Target, a bacterial Fido domain-containing protein: MKYLSIEEILILHEYQINTYGGKAGIQDLRMLESAVFRPQTTFDGKDLYETVFEKAVALLFSIIKNHPFVDGSKRTGLHAAITFLELNGHDIAATDSKLVKLGLDITSNLFDEKRAVEILRGF

Starting design, a 64-residue minibinder: PSDRSPEEIAEVFRVLMKKEPDHRKDIVENFERKYEEAKRKEPDAVAYYKRLYELLKEIEKELN

Modelled complex:
Amino acid sequence: MKYLSIEEILILHEYQINTYGGKAGIQDLRMLESAVFRPQTTFDGKDLYETVFEKAVALLFSIIKNHPFVDGSKRTGLHAAITFLELNGHDIAATDSKLVKLGLDITSNLFDEKRAVEILRGF
Amino acid sequence: PSDRSPEEIAEVFRVLMKKEPDHRKDIVENFERKYEEAKRKEPDAVAYYKRLYELLKEIEKELN
Repeated sequence: MKYLSIEEILILHEYQINTYGGKAGIQDLRMLESAVFRPQTTFDGKDLYETVFEKAVALLFSIIKNHPFVDGSKRTGLHAAITFLELNGHDIAATDSKLVKLGLDITSNLFDEKRAVEILRGF
Repeated sequence: PSDRSPEEIAEVFRVLMKKEPDHRKDIVENFERKYEEAKRKEPDAVAYYKRLYELLKEIEKELN
């Protein structure tokens, strides 16, 4: 399993700000650290998130919900999750419009992580 | 500090460049700026950022 580092997330975030605008900066470093490492969380010596898709959704939801950046957390979370899936052998063929809709729906609390796993698998 | 090689970082950006073809040039230019900045401010990191920039230029050529 290839996990993204905080540095890889920071470089992705910098790209989002340079490309789409917004204010640079980390709002809460501990929230960023928590979000980035959440896919590796264990309970009783066993991975809490078992599949690559569950891990990707954990990363995505944590970056969006923890709001660790001043701006660009949604787009950073989406790109991080897609990158994580592809580095681990799952090419995601979703259109830009479907990814934008997914990010908006998560921000709007329209569904939980279990539902997001189903959606992401369907791409 | 990064425990990630230029090759590992470049693969993260290969995924992004595949998904956002209109922004491939912007990505490469961002890393050109990082390499130029390293020459002025981080002499020990110049080889790292030079390699990363070269990898991303090669990836851009492959994808375009």

The site was a mostly helical surface of the target, where nonpolar I11, L12 and I82 and the rings of Y15 and H79 lay among acidic residues such as E7, E8, E14 and E86. The binder covered it with its first helix, the loops at either end of that helix, and part of its second helix. All structures and binding outcomes here came from computation, not from experiment. Each variant was made from the current lead, initially the starting design, and compared with it.

E8→L, in the binder's first helix, was predicted to diminish binding sharply. The binder's glutamate had only grazed the target's own E8, yet with leucine the complex could not be modelled reliably. So slight a contact did not explain so large a loss.

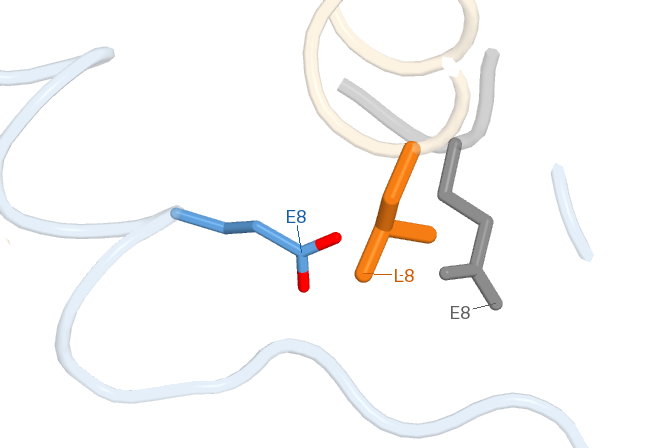
The binder's E8→L edit beside target E8, with the old side chain in gray, the new one in orange and the target in blue. The close-ups each come from a single predicted structure, whose polar contacts are dashed; only those that persist from model to model count as bonds in the text.

K34→A, in the second helix, was predicted to diminish binding greatly. The lysine had formed a salt bridge with target E14, and the alanine variant had no dependable placement on the target. Alanine has neither the charge nor the reach for that pairing, which may have helped hold the second helix in position.

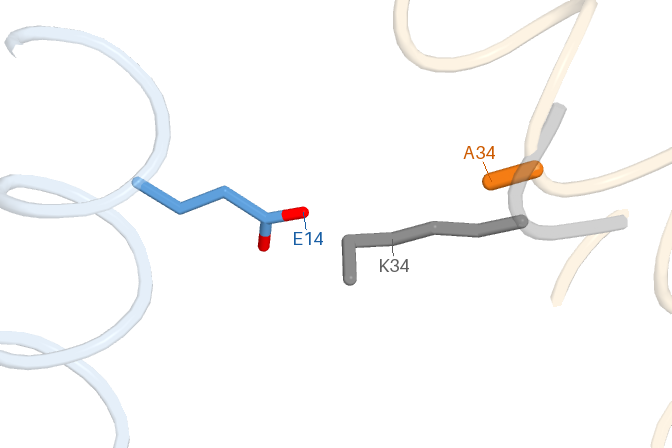
The binder's K34→A edit, shown with target E14.

For V12→H, in the first helix, the prediction was much diminished binding. Valine had nestled against target E8, L12 and T83, whereas histidine left the binding mode uncertain. A larger, more polar ring was probably a poor fit for a space occupied by a small nonpolar side chain.

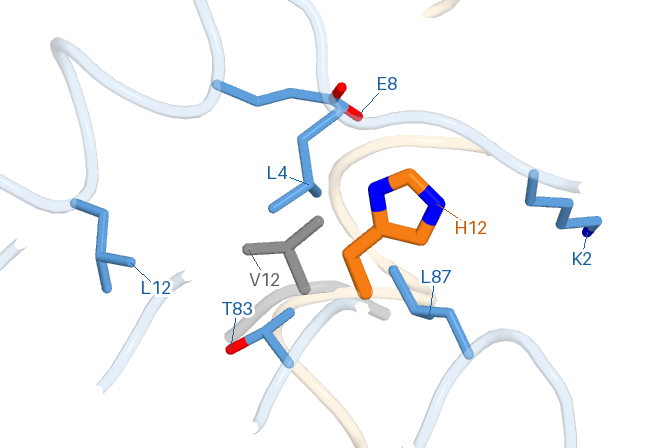
Binder V12→H among target residues including E8, L12, T83 and L87.

K19→R, at the end of the first helix, was predicted to boost binding greatly. Lysine had rested against target I82, formed salt bridges with E86 and D91, and hydrogen-bonded to the backbone of I92. Arginine only brushed target I82, E86, D96 and L99, and binder F13 lost its contact with target L12, so the contacts did not account for the gain. This variant became the current lead.

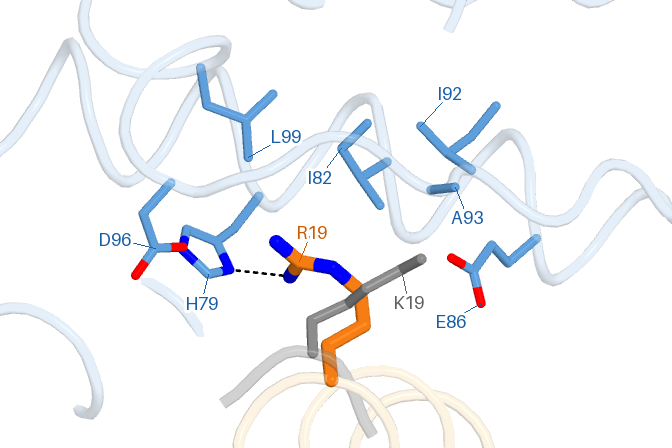
Binder K19→R with nearby target residues, including I82, E86, I92, D96 and L99.

E20→I, in the loop after the first helix, was predicted to diminish binding severely. The glutamate had hydrogen-bonded to target Y15, Y20 and H79 while lying against Y15. With isoleucine, no trustworthy model of the complex emerged, plausibly because a hydrocarbon side chain could replace none of those hydrogen bonds.

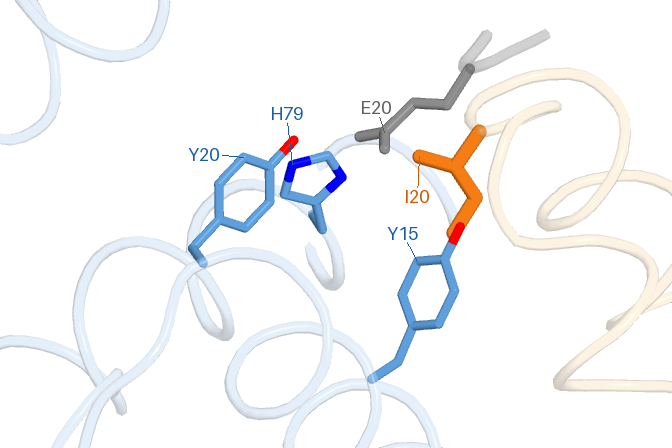
The binder's E20→I edit beside target Y15, Y20 and H79.

With I9→N in the first helix, predicted binding diminished steeply. Isoleucine had lain against target E8 and I11, and the asparagine variant could not be placed with any certainty. A polar amide was probably a poor partner for the nonpolar side chain of target I11.

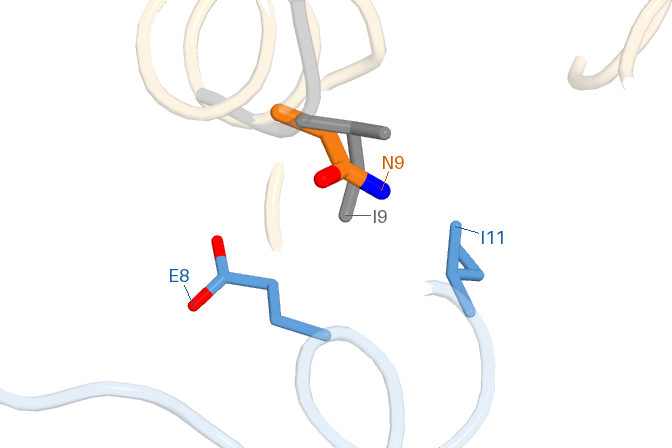
Binder I9→N, drawn with target E8 and I11.

R19→H was predicted to boost binding. Where arginine had made only glancing contacts, histidine settled against target I82 and hydrogen-bonded to E86 and the backbone of I92. Elsewhere, binder L16 gained a contact with target L12, and binder E20 a salt bridge with target R75. The compact ring may have let this end of the helix seat more closely. H19 was carried forward in the current lead.

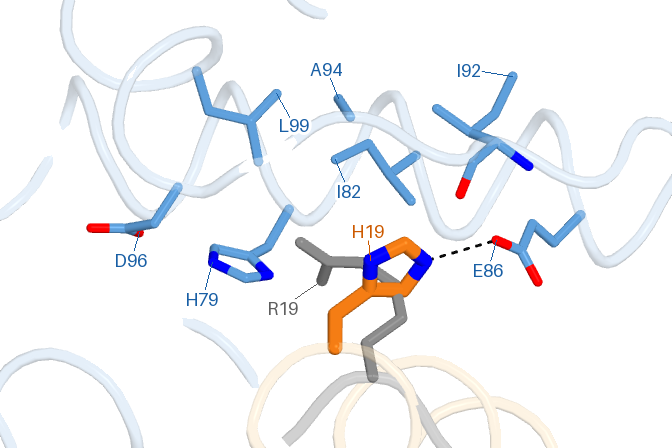
Binder R19→H amid target residues including H79, I82, E86 and I92.

L16→F, in the first helix, was predicted to diminish binding by a wide margin. Leucine had fitted among target L12, Y15 and H79, but phenylalanine gave no reliable bound arrangement. Since both side chains are nonpolar, the bulk and flat shape of the ring were the likelier problem.

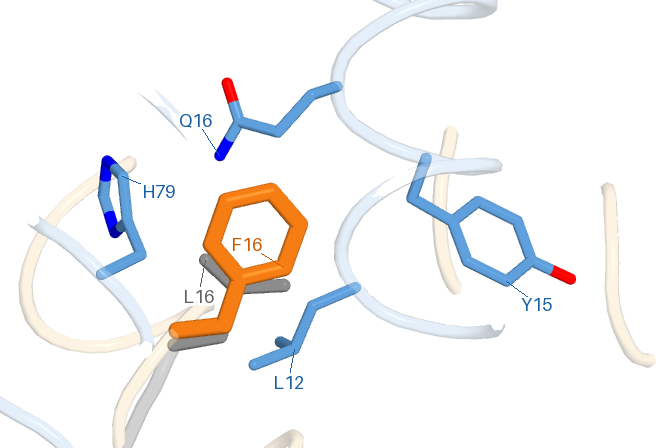
The binder's L16→F edit with target L12, Y15, Q16 and H79.

Binding was predicted to diminish greatly with E20→Y. In the current lead, the glutamate hydrogen-bonded to target Y15 and Y20, touched H79 and paired with R75, although it also sat near the like-charged D96. Tyrosine engaged only target H79, through packing and a hydrogen bond. Binder V12, V15 and L16 also lost contact with target T83, I82 and H79, respectively, suggesting that the large neutral ring both broke the polar network and loosened the neighbouring helix.

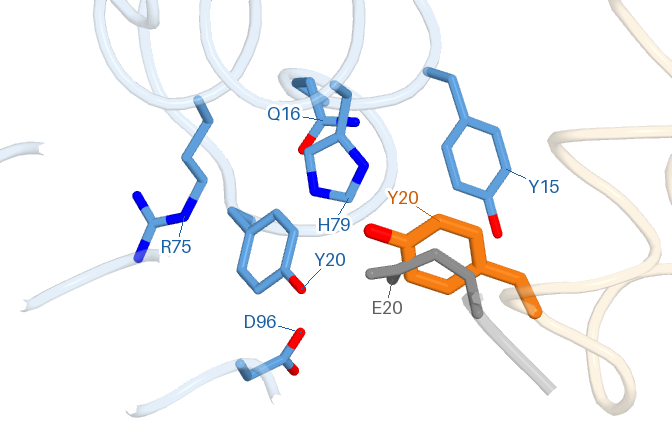
Binder E20→Y with target residues including Y15, Y20, R75, H79 and D96.

F31→Y, in the second helix, was predicted to boost binding. Phenylalanine had only skimmed target I11 in the current lead, and tyrosine made similarly light contact with I11 and E14. The added hydroxyl may have suited an edge of the interface near an acidic residue, but these faint contacts offered no firm explanation. Y31 joined H19 in the current lead.

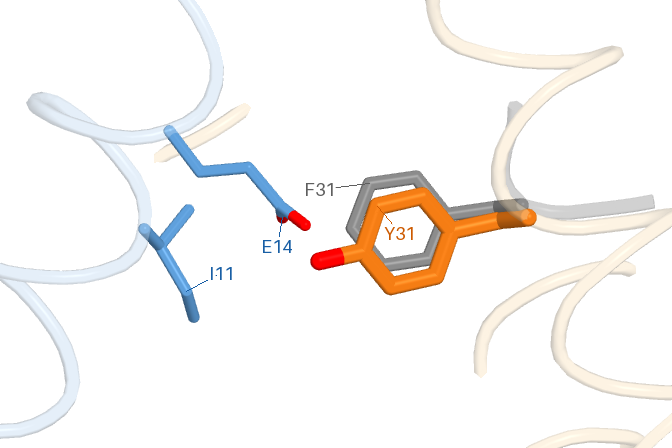
The binder's F31→Y edit next to target I11 and E14.

L16→R was predicted to diminish binding. Arginine kept leucine's contacts with target L12, Y15 and H79, while the surroundings adjusted. The backbone of binder D3 gained a hydrogen bond to target E7, binder H19 replaced K18 in packing against target E86, and binder E20 drew away from target H79 and D96. Placing a charge in a partly nonpolar space probably carried a cost, even with the same neighbours retained.

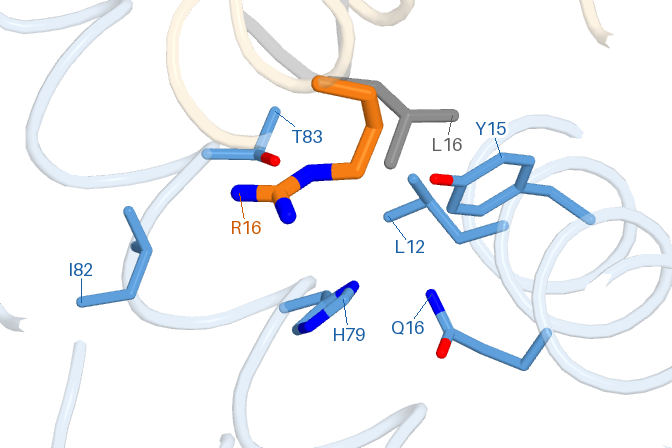
Binder L16→R among target residues including L12, Y15, H79 and I82.

I9→V left predicted binding about the same, and the current lead kept isoleucine. The shorter valine gave up the contact with target E8 but still met I11. Set beside the asparagine variant, this suggested that nonpolar contact with target I11 mattered more here than the full length of the side chain.

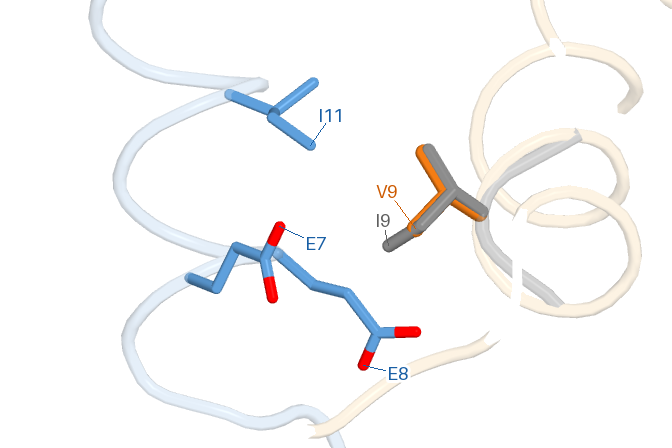
The binder's I9→V edit alongside target E7, E8 and I11.

H23→S, in the loop between the first two helices, was predicted to diminish binding sharply. Histidine had leaned on target Y15 and T19, while serine reached only Y15. Binder I27 also lost its contact with target Y15, and the salt bridge from binder K34 to target E14 disappeared. The histidine ring may therefore have helped position the second helix as well as covering the target itself.

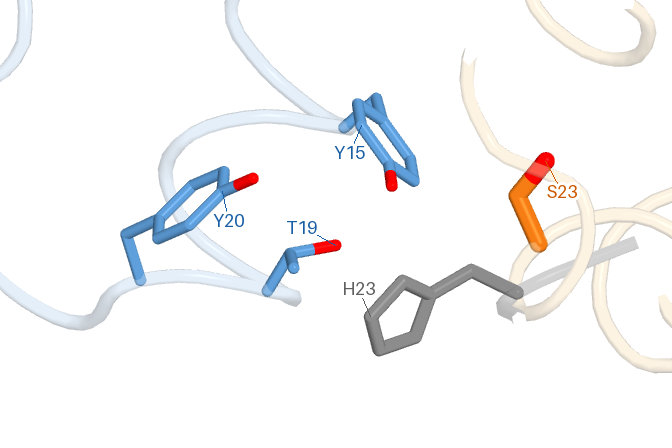
Binder H23→S, shown with target Y15, T19 and Y20.

At the same position, H23→R was predicted to diminish binding. Arginine preserved the contacts with both target Y15 and T19, while binder R4 gained one with target S5 and binder L16 lost one with target L12. The penalty was smaller than for serine, consistent with a long side chain supplying some of the coverage but not the fit of the ring.

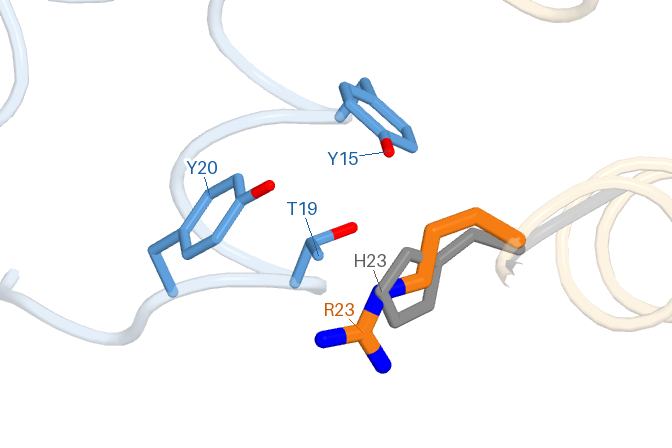
Binder H23→R, shown with target Y15, T19 and Y20.

R4→V, in the binder's N-terminal loop, made little difference to predicted binding and was not kept. Arginine had hydrogen-bonded to the backbone of target Y3 and formed a salt bridge with target E8. Valine simply rested against target E7 and E8, and binder I9 lost touch with that same E8. The arginine's polar bonds were apparently dispensable, perhaps because the new packing offset their loss.

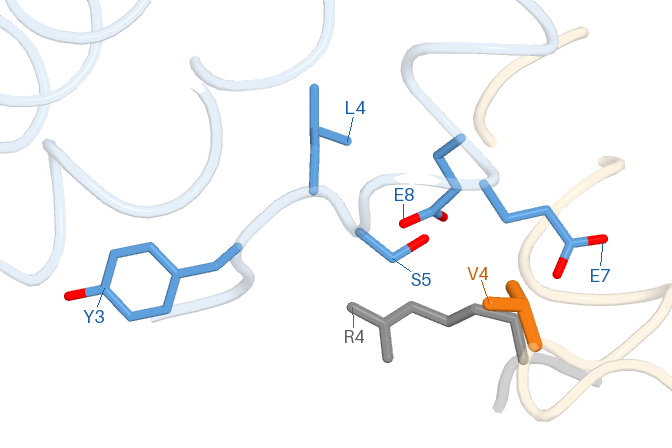
The binder's R4→V edit near target Y3, L4, S5, E7 and E8.

Predicted binding was essentially unchanged by I27→M, in the second helix. Methionine lay against target Y15 as isoleucine had, and binder R4 picked up a contact with target S5. Either nonpolar side chain seemed able to cover the tyrosine, and the current lead retained I27.

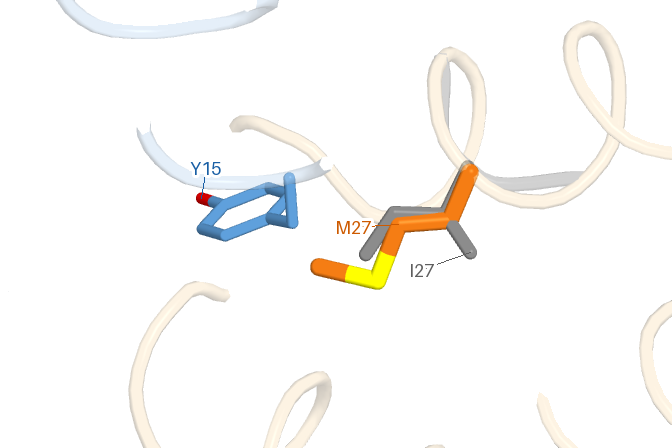
Binder I27→M beside target Y15.

Y31→I was predicted neither to boost nor to diminish binding appreciably, so tyrosine stayed. Its light contacts with target I11 and E14 gave way to an isoleucine with no consistent contact at all. This argued against a specific need for the hydroxyl and left the earlier advantage over phenylalanine unexplained.

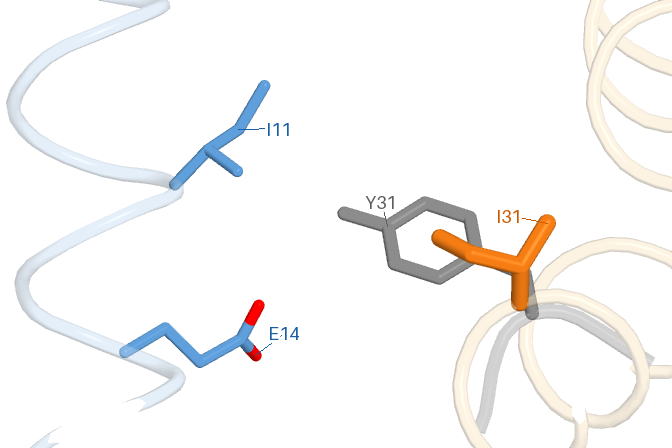
The binder's Y31→I edit with target I11 and E14.

E20→M was predicted to diminish binding greatly. The glutamate's hydrogen bonds to target Y15 and Y20 and its salt bridge with R75 were lost, and the binder shifted, with methionine lying against target I11, L12 and Y15. Binder V12 and V15 now met target L87, and binder L16 met target E8. Meanwhile, binder S2 lost its hydrogen bond to target E7, and binder R4 and I9 their packing against target E8. Together with the isoleucine and tyrosine variants, this suggested that the carboxylate helped fix the binder's alignment on the site.

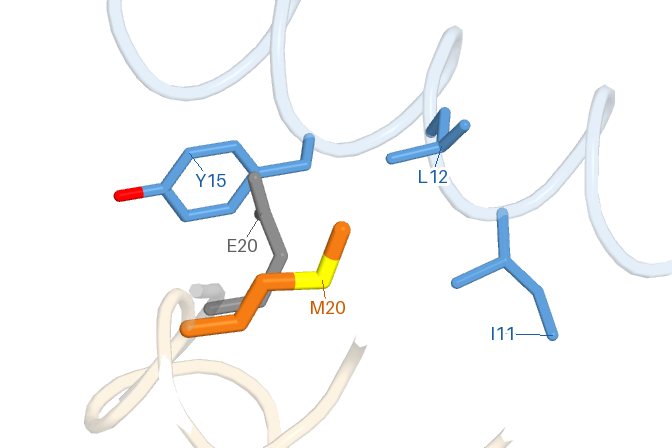
Binder E20→M with target I11, L12 and Y15, the old binder superimposed on the new pose.

The best design overall carried K19→H + F31→Y, with position 19 reached by way of arginine. Relative to the start, these edits were predicted to boost binding greatly, and the interface was modelled with confidence.

Final design: PSDRSPEEIAEVFRVLMKHEPDHRKDIVENYERKYEEAKRKEPDAVAYYKRLYELLKEIEKELN

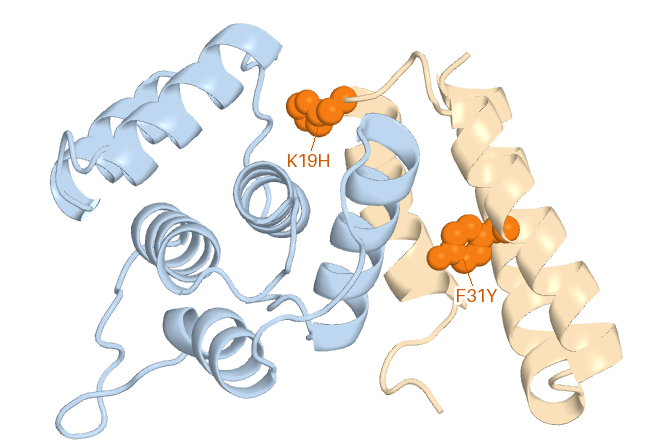
The whole final complex, with the target in pale blue, the binder in pale orange and the side chains changed by K19→H + F31→Y as orange spheres.

For this target, the predictions favored a first helix with an aliphatic face: isoleucine or valine at binder position 9 against target I11, a small valine at 12 against target L12 and T83, and leucine at 16 among target L12, Y15 and H79. Around that face they favored specific polar partners. Binder E20 tied into target Y15, Y20 and R75, binder H23 covered target Y15 and T19, and binder K34 paired with target E14. At position 19, histidine against target I82 and E86 ranked above arginine, and arginine well above lysine. Binder positions 4 and 27 accepted the alternatives tried, and at 31 tyrosine was preferred to phenylalanine, with isoleucine about as good as tyrosine.

The predictions disfavored a polar side chain at binder position 9, a bulky polar one at 12, an aromatic or charged one at 16, and serine or arginine at 23. They also weighed heavily against removing the charge at 20 or 34, and against leucine in place of binder E8, even though that residue hardly reached the target.